# Fitting a minibinder to a retron Se72 effector

This site poses a problem of mixed chemistry. Aromatic and aliphatic side chains lie close to acidic ones, with exposed backbone in between, so a binder must cover greasy surface while accommodating charges and hydrogen-bonding groups. The target is a retron Se72 family effector protein from Gammaproteobacteria, possibly just one domain of it.

Target sequence: MDNKLNDEGVINSYDSFKGMGFIRRVKGRDVFFILGDIECDPTDIAVGLHVKFEYMQTKKGPRATKINFNC

Starting minibinder, 84 residues: FSVKARKLMQMLRDQSEWAQLVKDKKMPSKAIGYSVVDILKGNAALFLKEIKTGKFSKAEVRELMRLHRKLMRLINEVEAQLNQ

Predicted complex (target, then binder):
Amino acid sequence: MDNKLNDEGVINSYDSFKGMGFIRRVKGRDVFFILGDIECDPTDIAVGLHVKFEYMQTKKGPRATKINFNC
Amino acid sequence: FSVKARKLMQMLRDQSEWAQLVKDKKMPSKAIGYSVVDILKGNAALFLKEIKTGKFSKAEVRELMRLHRKLMRLINEVEAQLNQ
């Protein structure tokens, strides 16, 4: 049974209209996120931002659950 | 309005526009529709938290809350369509 998963990466894509995107990791699949997963000011989100996050595996792939970028 | 407030207002407007498009076009399946509703609700909750804890003027809060209420109304309408 795996522990709660943690990782870090860079916002690789961000759909500002839908409020969702993907985090690119050095290793592993891109991780899906929504703005609602962010623990910081959502107005600071941008492609290229380095983030730390918790995630879970889902049927569609990994999904971030808590995202922090030094707030 | 401040730059931060204008950004949050635009985020709220975009989410309402997305909710309206979903409402107008009907989702191809209920599962896809509920997934969109879940995204909209999660984002709306974050926006509300930011409105309440942010450093916004009274005028900014008034407008942000107006936009947030519109967004929630649209989300509820989409969900009602899905529930039939």
């Amino acid at each position: 049974m795996d522990n709660k998963l943690n990782d870090e990466g860079v916002i690789n894509s961000y759909d500002s209209f839908k409020g969702m995107g993907f985090i690119r990791r050095v290793k592993g699949r891109d991780v899906f996120f929504i703005l609602g997963d962010i623990e910081c000011d959502p107005t600071d989100i941008a492609v290229g931002l380095h983030v730390k996050f918790e995630y879970m595996q889902t049927k569609k792939g990994p999904r971030a659950t808590k995202i922090n970028f030094n707030c | 309005f401040s730059v931060k407030a204008r950004k949050l207002m635009q985020m709220l407007r975009d989410q309402s526009e997305w909710a309206q498009l979903v409402k107008d076009k009907k989702m191809p399946s209920k599962a896809i529709g509920y997934s969109v509703v879940d995204i909209l609700k999660g984002n709306a909750a974050l926006f509300l938290k930011e409105i309440k804890t942010g450093k916004f003027s009274k005028a900014e809060v008034r407008e942000l809350m107006r936009l947030h209420r519109k967004l929630m109304r649209l989300i509820n309408e989409v969900e009602a369509q899905l529930n039939q």

Every structure and binding verdict here comes from computation, not experiment. Each mutant is made from the baseline, the best design so far, and compared with it. Swaps are always in the binder, and residues belong to the binder unless marked as the target's.

## 1. Positions 9 and 32

Q: Would M to A at position 9, with I to E at position 32, be worth keeping?

A: Not especially; predicted binding barely changes. Neither position, in helix 1 and a loop respectively, touches the target steadily before or after. The baseline stays.

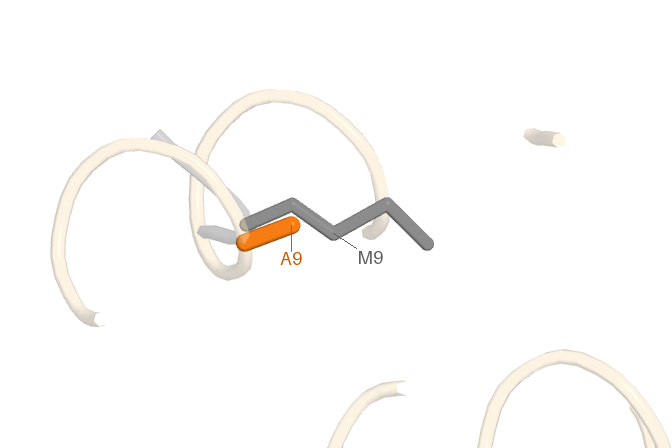
M to A at position 9, old side chain gray and new orange, with no target residue (blue in other close-ups) near enough to draw. The close-ups each come from a single predicted structure, whose polar contacts are dashed; the text goes by what most predictions agree on, which may be fewer bonds.

## 2. Position 39

Q: Would you expect I to L at position 39 to loosen the hold?

A: Yes, the predicted hold loosens sharply. In helix 2, I39 rests against target I34. Leucine keeps that contact and adds target M20, so lost contacts are no explanation. Its different branching may fit less comfortably.

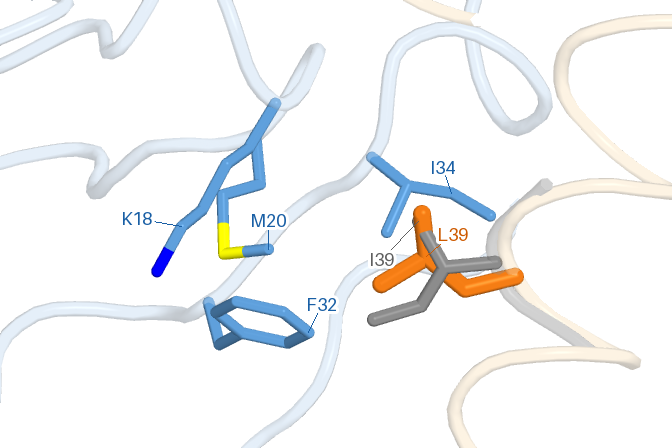
I to L at position 39, near target M20 and I34.

## 3. Position 21

Q: Does L to P at position 21 represent an improvement?

A: No, a large predicted regression. L21 lies against target F17, and the mutant has no reliable docked position. Proline lacks a backbone NH and probably distorts this part of helix 1.

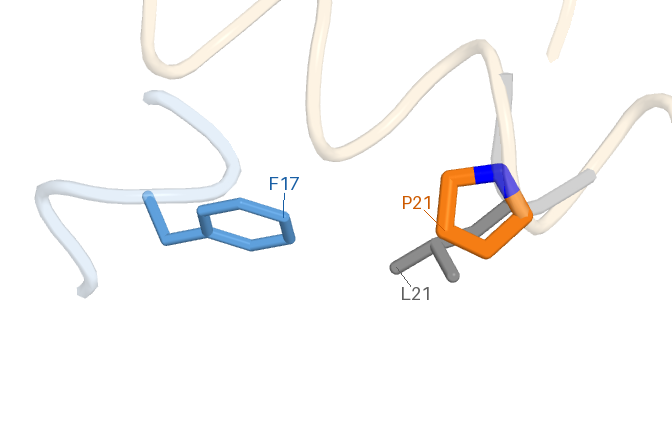
L to P at position 21, overlaid on the baseline pose beside target F17.

## 4. Positions 21 and 25

Q: Briefly: L to A at position 21, K to A at position 25, and binding?

A: The pair impairs predicted binding. Alanine suits helices but no longer reaches target F17, while loop position 25 has no steady contact either way. Lost hydrophobic cover is the likelier cause, though the swaps are not separated.

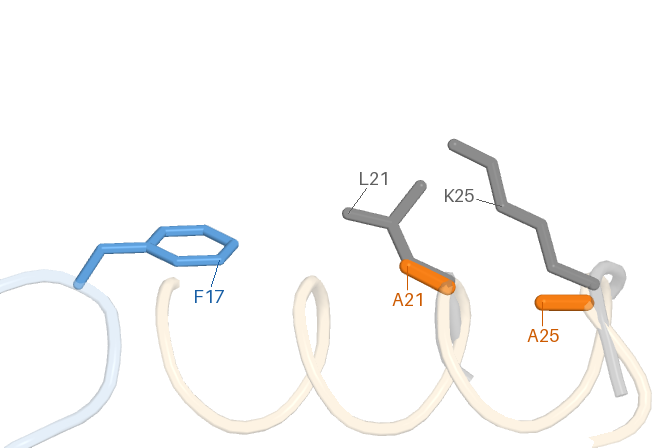
L to A at position 21 and K to A at position 25, with target F17.

## 5. Positions 4 and 46

Q: Do K to Q at position 4 and L to F at position 46 weaken or strengthen the grip?

A: They greatly weaken it in the model. Neutral glutamine gives up the salt bridge from K4, in helix 1, to target D41. F46, in helix 2, meets target L35, G36 and P42 as leucine does. Nearby contacts shift, and M11 leaves target T43. Lost charge, added bulk or both could be responsible.

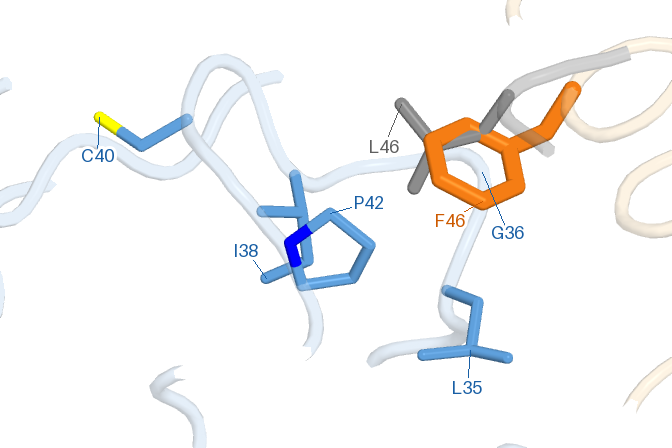
L to F at position 46, near target L35, G36 and P42.

## 6. Positions 7 and 14

Q: Do K to M at position 7 and D to F at position 14 make the binder stick better?

A: No, predicted binding is much worse. In the baseline's first helix, K7 leans on target T43 and D14 on target F17. With both made hydrophobic, no convincing complex emerges, and neither swap can be singled out.

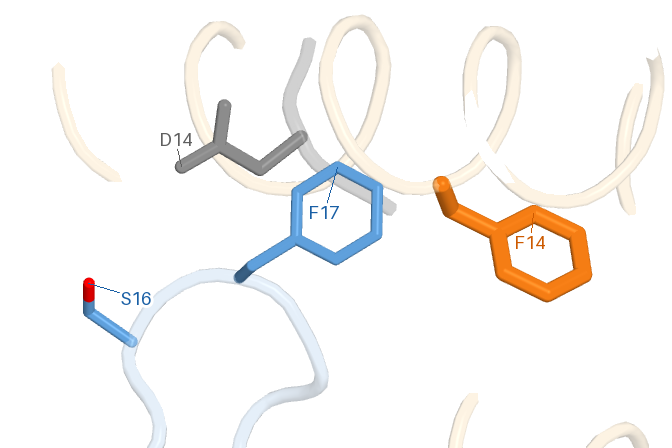
D to F at position 14, overlaid on the baseline pose near target S16 and F17.

## 7. Position 14

Q: Would D to I at position 14 be worth adopting?

A: No, predicted binding declines steeply. Isoleucine touches target F17 just as aspartate does, so the contacts leave the drop unexplained. An aromatic neighbor does not automatically call for a greasy partner.

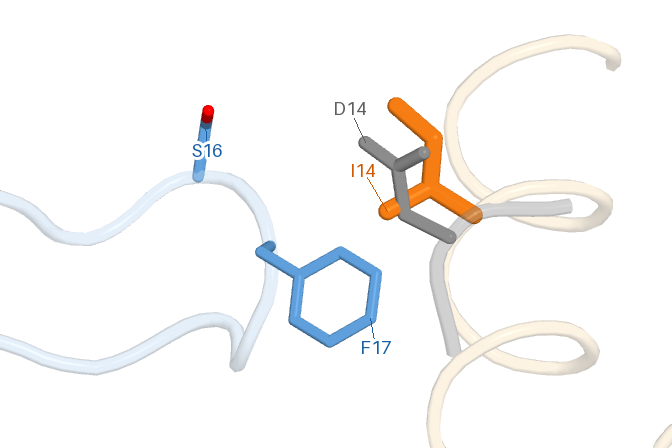
D to I at position 14, beside target S16 and F17.

## 8. Positions 17 and 46

Q: Would you expect E to S at position 17 and L to V at position 46 to loosen the hold?

A: No, the predicted hold tightens, and this mutant becomes the baseline. S17, in helix 1, still touches target F17, and V46 still covers target L35, G36 and P42. Smaller side chains may seat more easily, or shedding an acid may help, but the credit belongs to the pair.

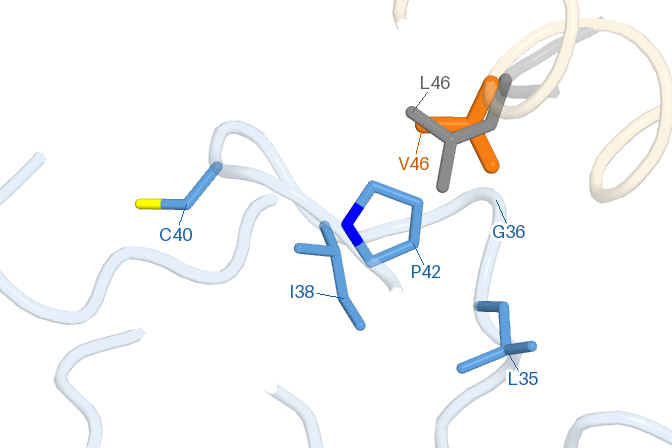
L to V at position 46, near target L35, G36 and P42.

## 9. Position 9

Q: Is M to A at position 9, on its own, an improvement?

A: Yes, a predicted improvement, and it is carried forward. Neither residue has a steady target contact, so any effect is presumably indirect, perhaps through alanine's preference for helices. Mutant 1 includes this swap with no net gain, so context seems to matter.

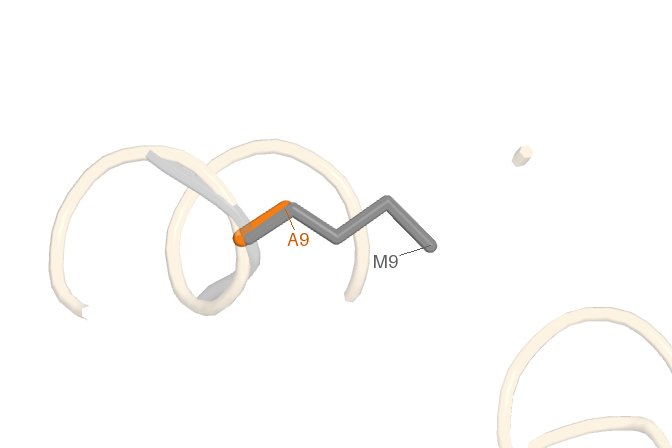
M to A at position 9, with no target residue close enough to show.

## 10. Positions 14 and 47

Q: Briefly: D to E at position 14, F to Y at position 47, and binding?

A: They badly impair predicted binding, leaving no trustworthy pose. Glutamate lengthens the acid beside target F17. Tyrosine adds a hydroxyl to a helix 2 ring that sits on hydrophobic target L35 and P42. Either modest change might spoil a close fit.

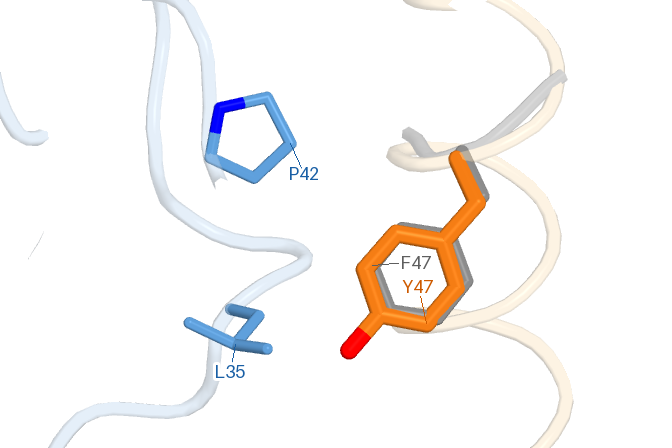
F to Y at position 47, overlaid on the baseline pose by target L35 and P42.

## 11. Position 15

Q: Does Q to F at position 15 weaken or strengthen the grip?

A: It weakens the modelled grip substantially. From helix 1, Q15 hydrogen-bonds to the backbone of target F17 and K18. Phenylalanine touches both, plus target G19, but cannot make those bonds, and M11 loses target P42 and T43. This loop seems to need a polar partner.

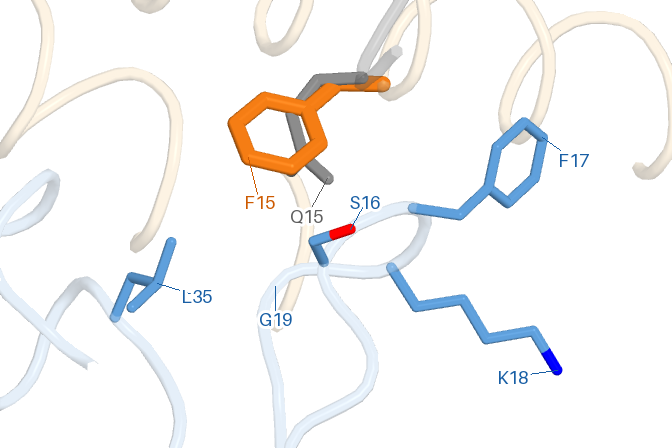
Q to F at position 15, against target F17, K18 and G19.

## 12. Positions 39 and 42

Q: Do I to V at position 39 and G to F at position 42 make the binder stick better?

A: No, predicted binding is far worse. V39 keeps target I34 and adds target M20. G42 only grazes target I34 and G36, whereas F42 presses on target I34. Despite the extra contact, the ring may crowd a close approach of helix 2, though valine could share the blame.

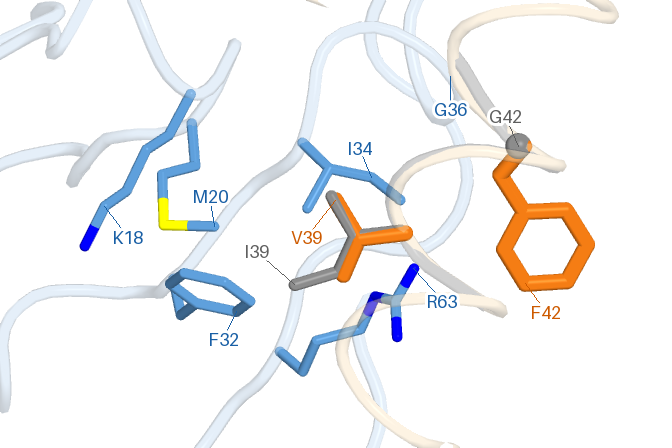
I to V at position 39 and G to F at position 42, around target M20, I34 and G36.

## 13. Positions 4 and 50

Q: Would K to E at position 4, with E to D at position 50, be worth keeping?

A: No, predicted binding falls heavily, and the docking becomes uncertain. Baseline K4 forms salt bridges with target D41 and D44, so reversing its charge invites repulsion. E50, in helix 2, already sits near target D41, and aspartate keeps that like charge on a shorter arm.

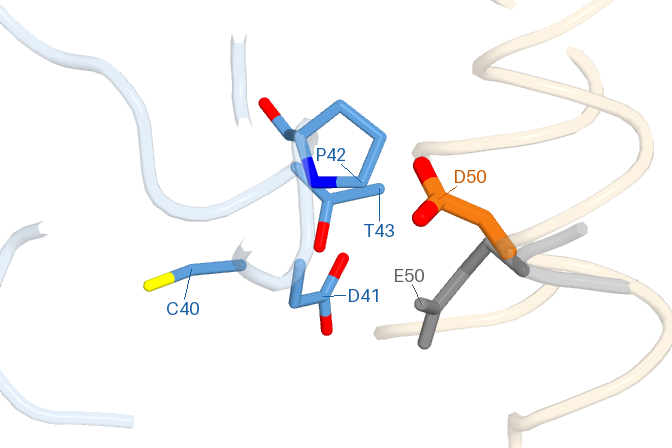
E to D at position 50, overlaid on the baseline pose near target D41 and P42.

## 14. Positions 8 and 43

Q: Would you expect L to I at position 8 and N to D at position 43 to loosen the hold?

A: Yes, the predicted hold loosens drastically, with no dependable pose. L8, in helix 1, contacts target T43. N43, in helix 2, hydrogen-bonds to the backbone of target K18, G19, L35 and G36. Aspartate cannot donate as the amide does, making it the stronger suspect, though it is not tested alone.

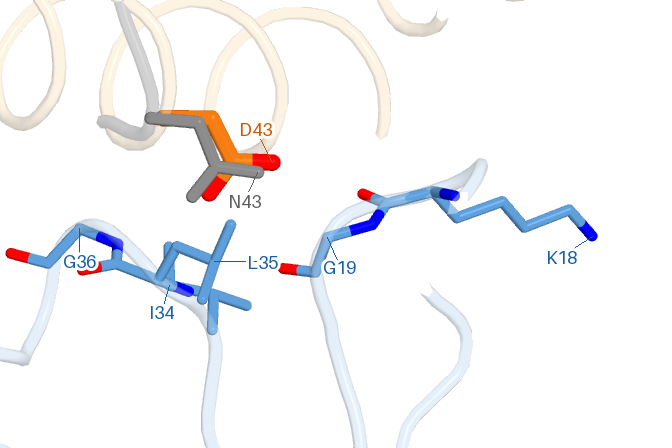
N to D at position 43, overlaid on the baseline pose among target K18, G19, L35 and G36.

## 15. Positions 32 and 50

Q: Do I to E at position 32 and E to Q at position 50 represent an improvement?

A: Yes, a predicted improvement, giving a new baseline. Q50 keeps its contacts with target D41 and P42 without the like charge, plausibly easing repulsion. The binder's loop also engages: E32 meets target F22 and F32, A31 meets target M20, and Y34 touches target F32 and hydrogen-bonds to target T58. V46 lets go of target P42. E32 makes no steady contact in mutant 1, and neither swap can claim the gain alone.

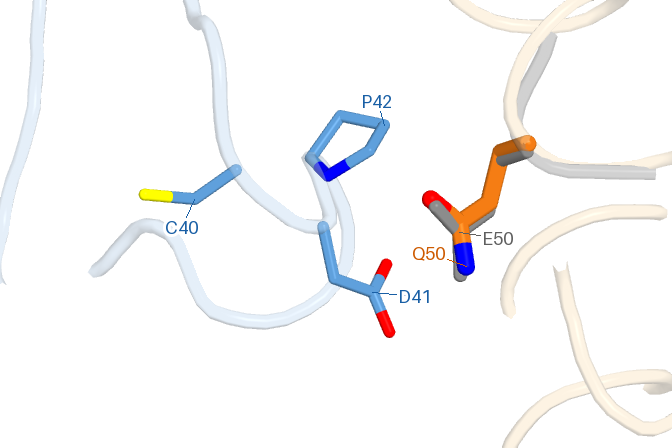
E to Q at position 50, beside target D41 and P42.

## 16. Position 4

Q: Briefly: K to M at position 4 and binding?

A: It impairs predicted binding. K4 now pairs with target D41 and D44 and hydrogen-bonds to target T43, while methionine only brushes them. K7's bond to the target T43 backbone and some loop contacts also go. With side-chain length roughly preserved, the charged tip appears to be what counts.

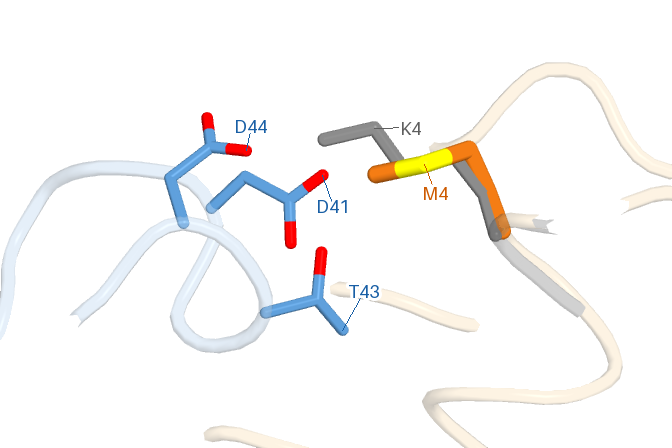
K to M at position 4, facing target D41, T43 and D44.

## 17. Positions 4 and 8

Q: Do K to E at position 4 and L to M at position 8 weaken or strengthen the grip?

A: They weaken the computed grip. E4 loses lysine's hold on the acidic patch, and M8 only skims target T43. K55 picks up a salt bridge to target D41, which may partly compensate.

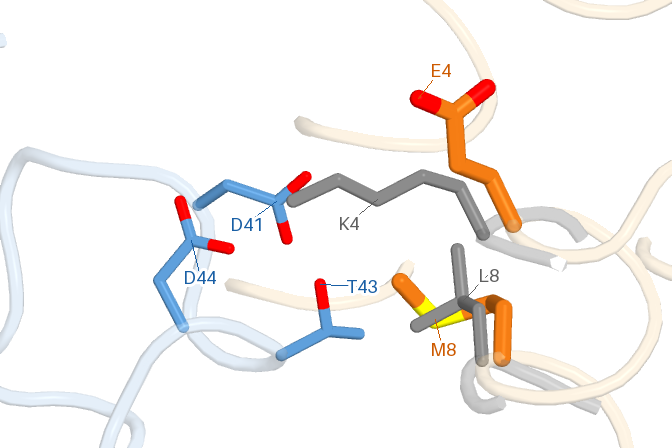
K to E at position 4 and L to M at position 8, near target D41, T43 and D44.

## 18. Positions 4 and 46

Q: Do K to Y at position 4 and V to N at position 46 make the binder stick better?

A: No, predicted binding is much worse. Tyrosine forfeits the salt bridges to target D41 and D44. N46 trades valine's packing against target L35 for hydrogen bonds to the backbone of target L35 and I38, which apparently do not offset the combined losses.

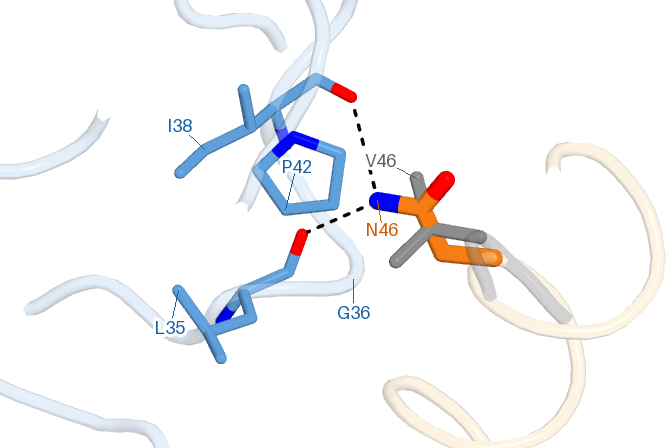
V to N at position 46, near target L35, G36 and I38.

## 19. Positions 8 and 11

Q: Would L to F at position 8, with M to A at position 11, be worth adopting?

A: No, predicted binding drops sharply. F8 spreads from target T43 onto target D41 and P42, but A11 loses methionine's contacts with target P42 and T43. Bulk one helical turn away seems a poor substitute, though either swap could be costly.

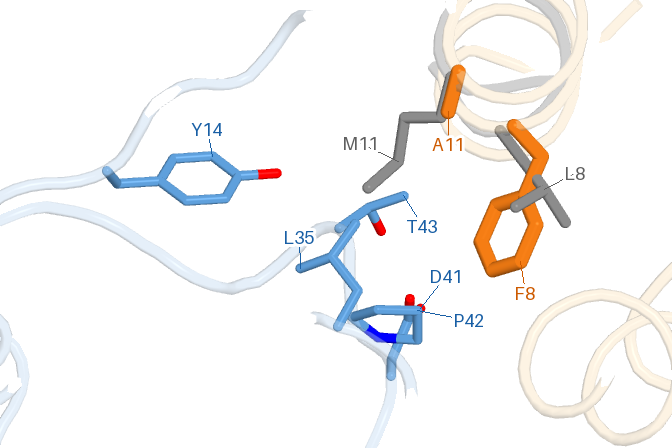
L to F at position 8 and M to A at position 11, near target D41, P42 and T43.

## What this target wants

The best design is mutant 15, with a confidently modelled interface and far better predicted binding than the start. It carries M to A at position 9, E to S at position 17, I to E at position 32, L to V at position 46 and E to Q at position 50.

Final sequence: FSVKARKLAQMLRDQSSWAQLVKDKKMPSKAEGYSVVDILKGNAAVFLKQIKTGKFSKAEVRELMRLHRKLMRLINEVEAQLNQ

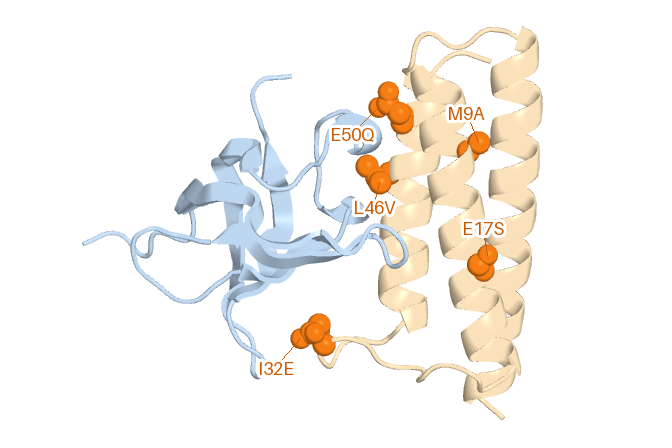
The final complex, target pale blue and binder pale orange, with side chains changed from the start as orange spheres.

At the target's acidic patch, the predictions favor a positive K4 facing target D41 and D44 and, on paired evidence, a neutral Q50. For exposed target backbone they favor amides, Q15 and probably N43.

Around target F17, the preferred design keeps D14, S17, W18 and L21. It places L8 and M11 by target T43, I39 on target I34, and a compact V46 with F47 over target L35. Its loop brings E32 and Y34 to target F32, while A9 seems to help indirectly.

The predictions argue against removing the charge at position 4, proline at 21, hydrophobic replacements at 14 or 15, and leucine at 39. Less certainly, they discourage added bulk at 8, 42 or 46. On this surface, extra contact alone is a poor guide to predicted binding.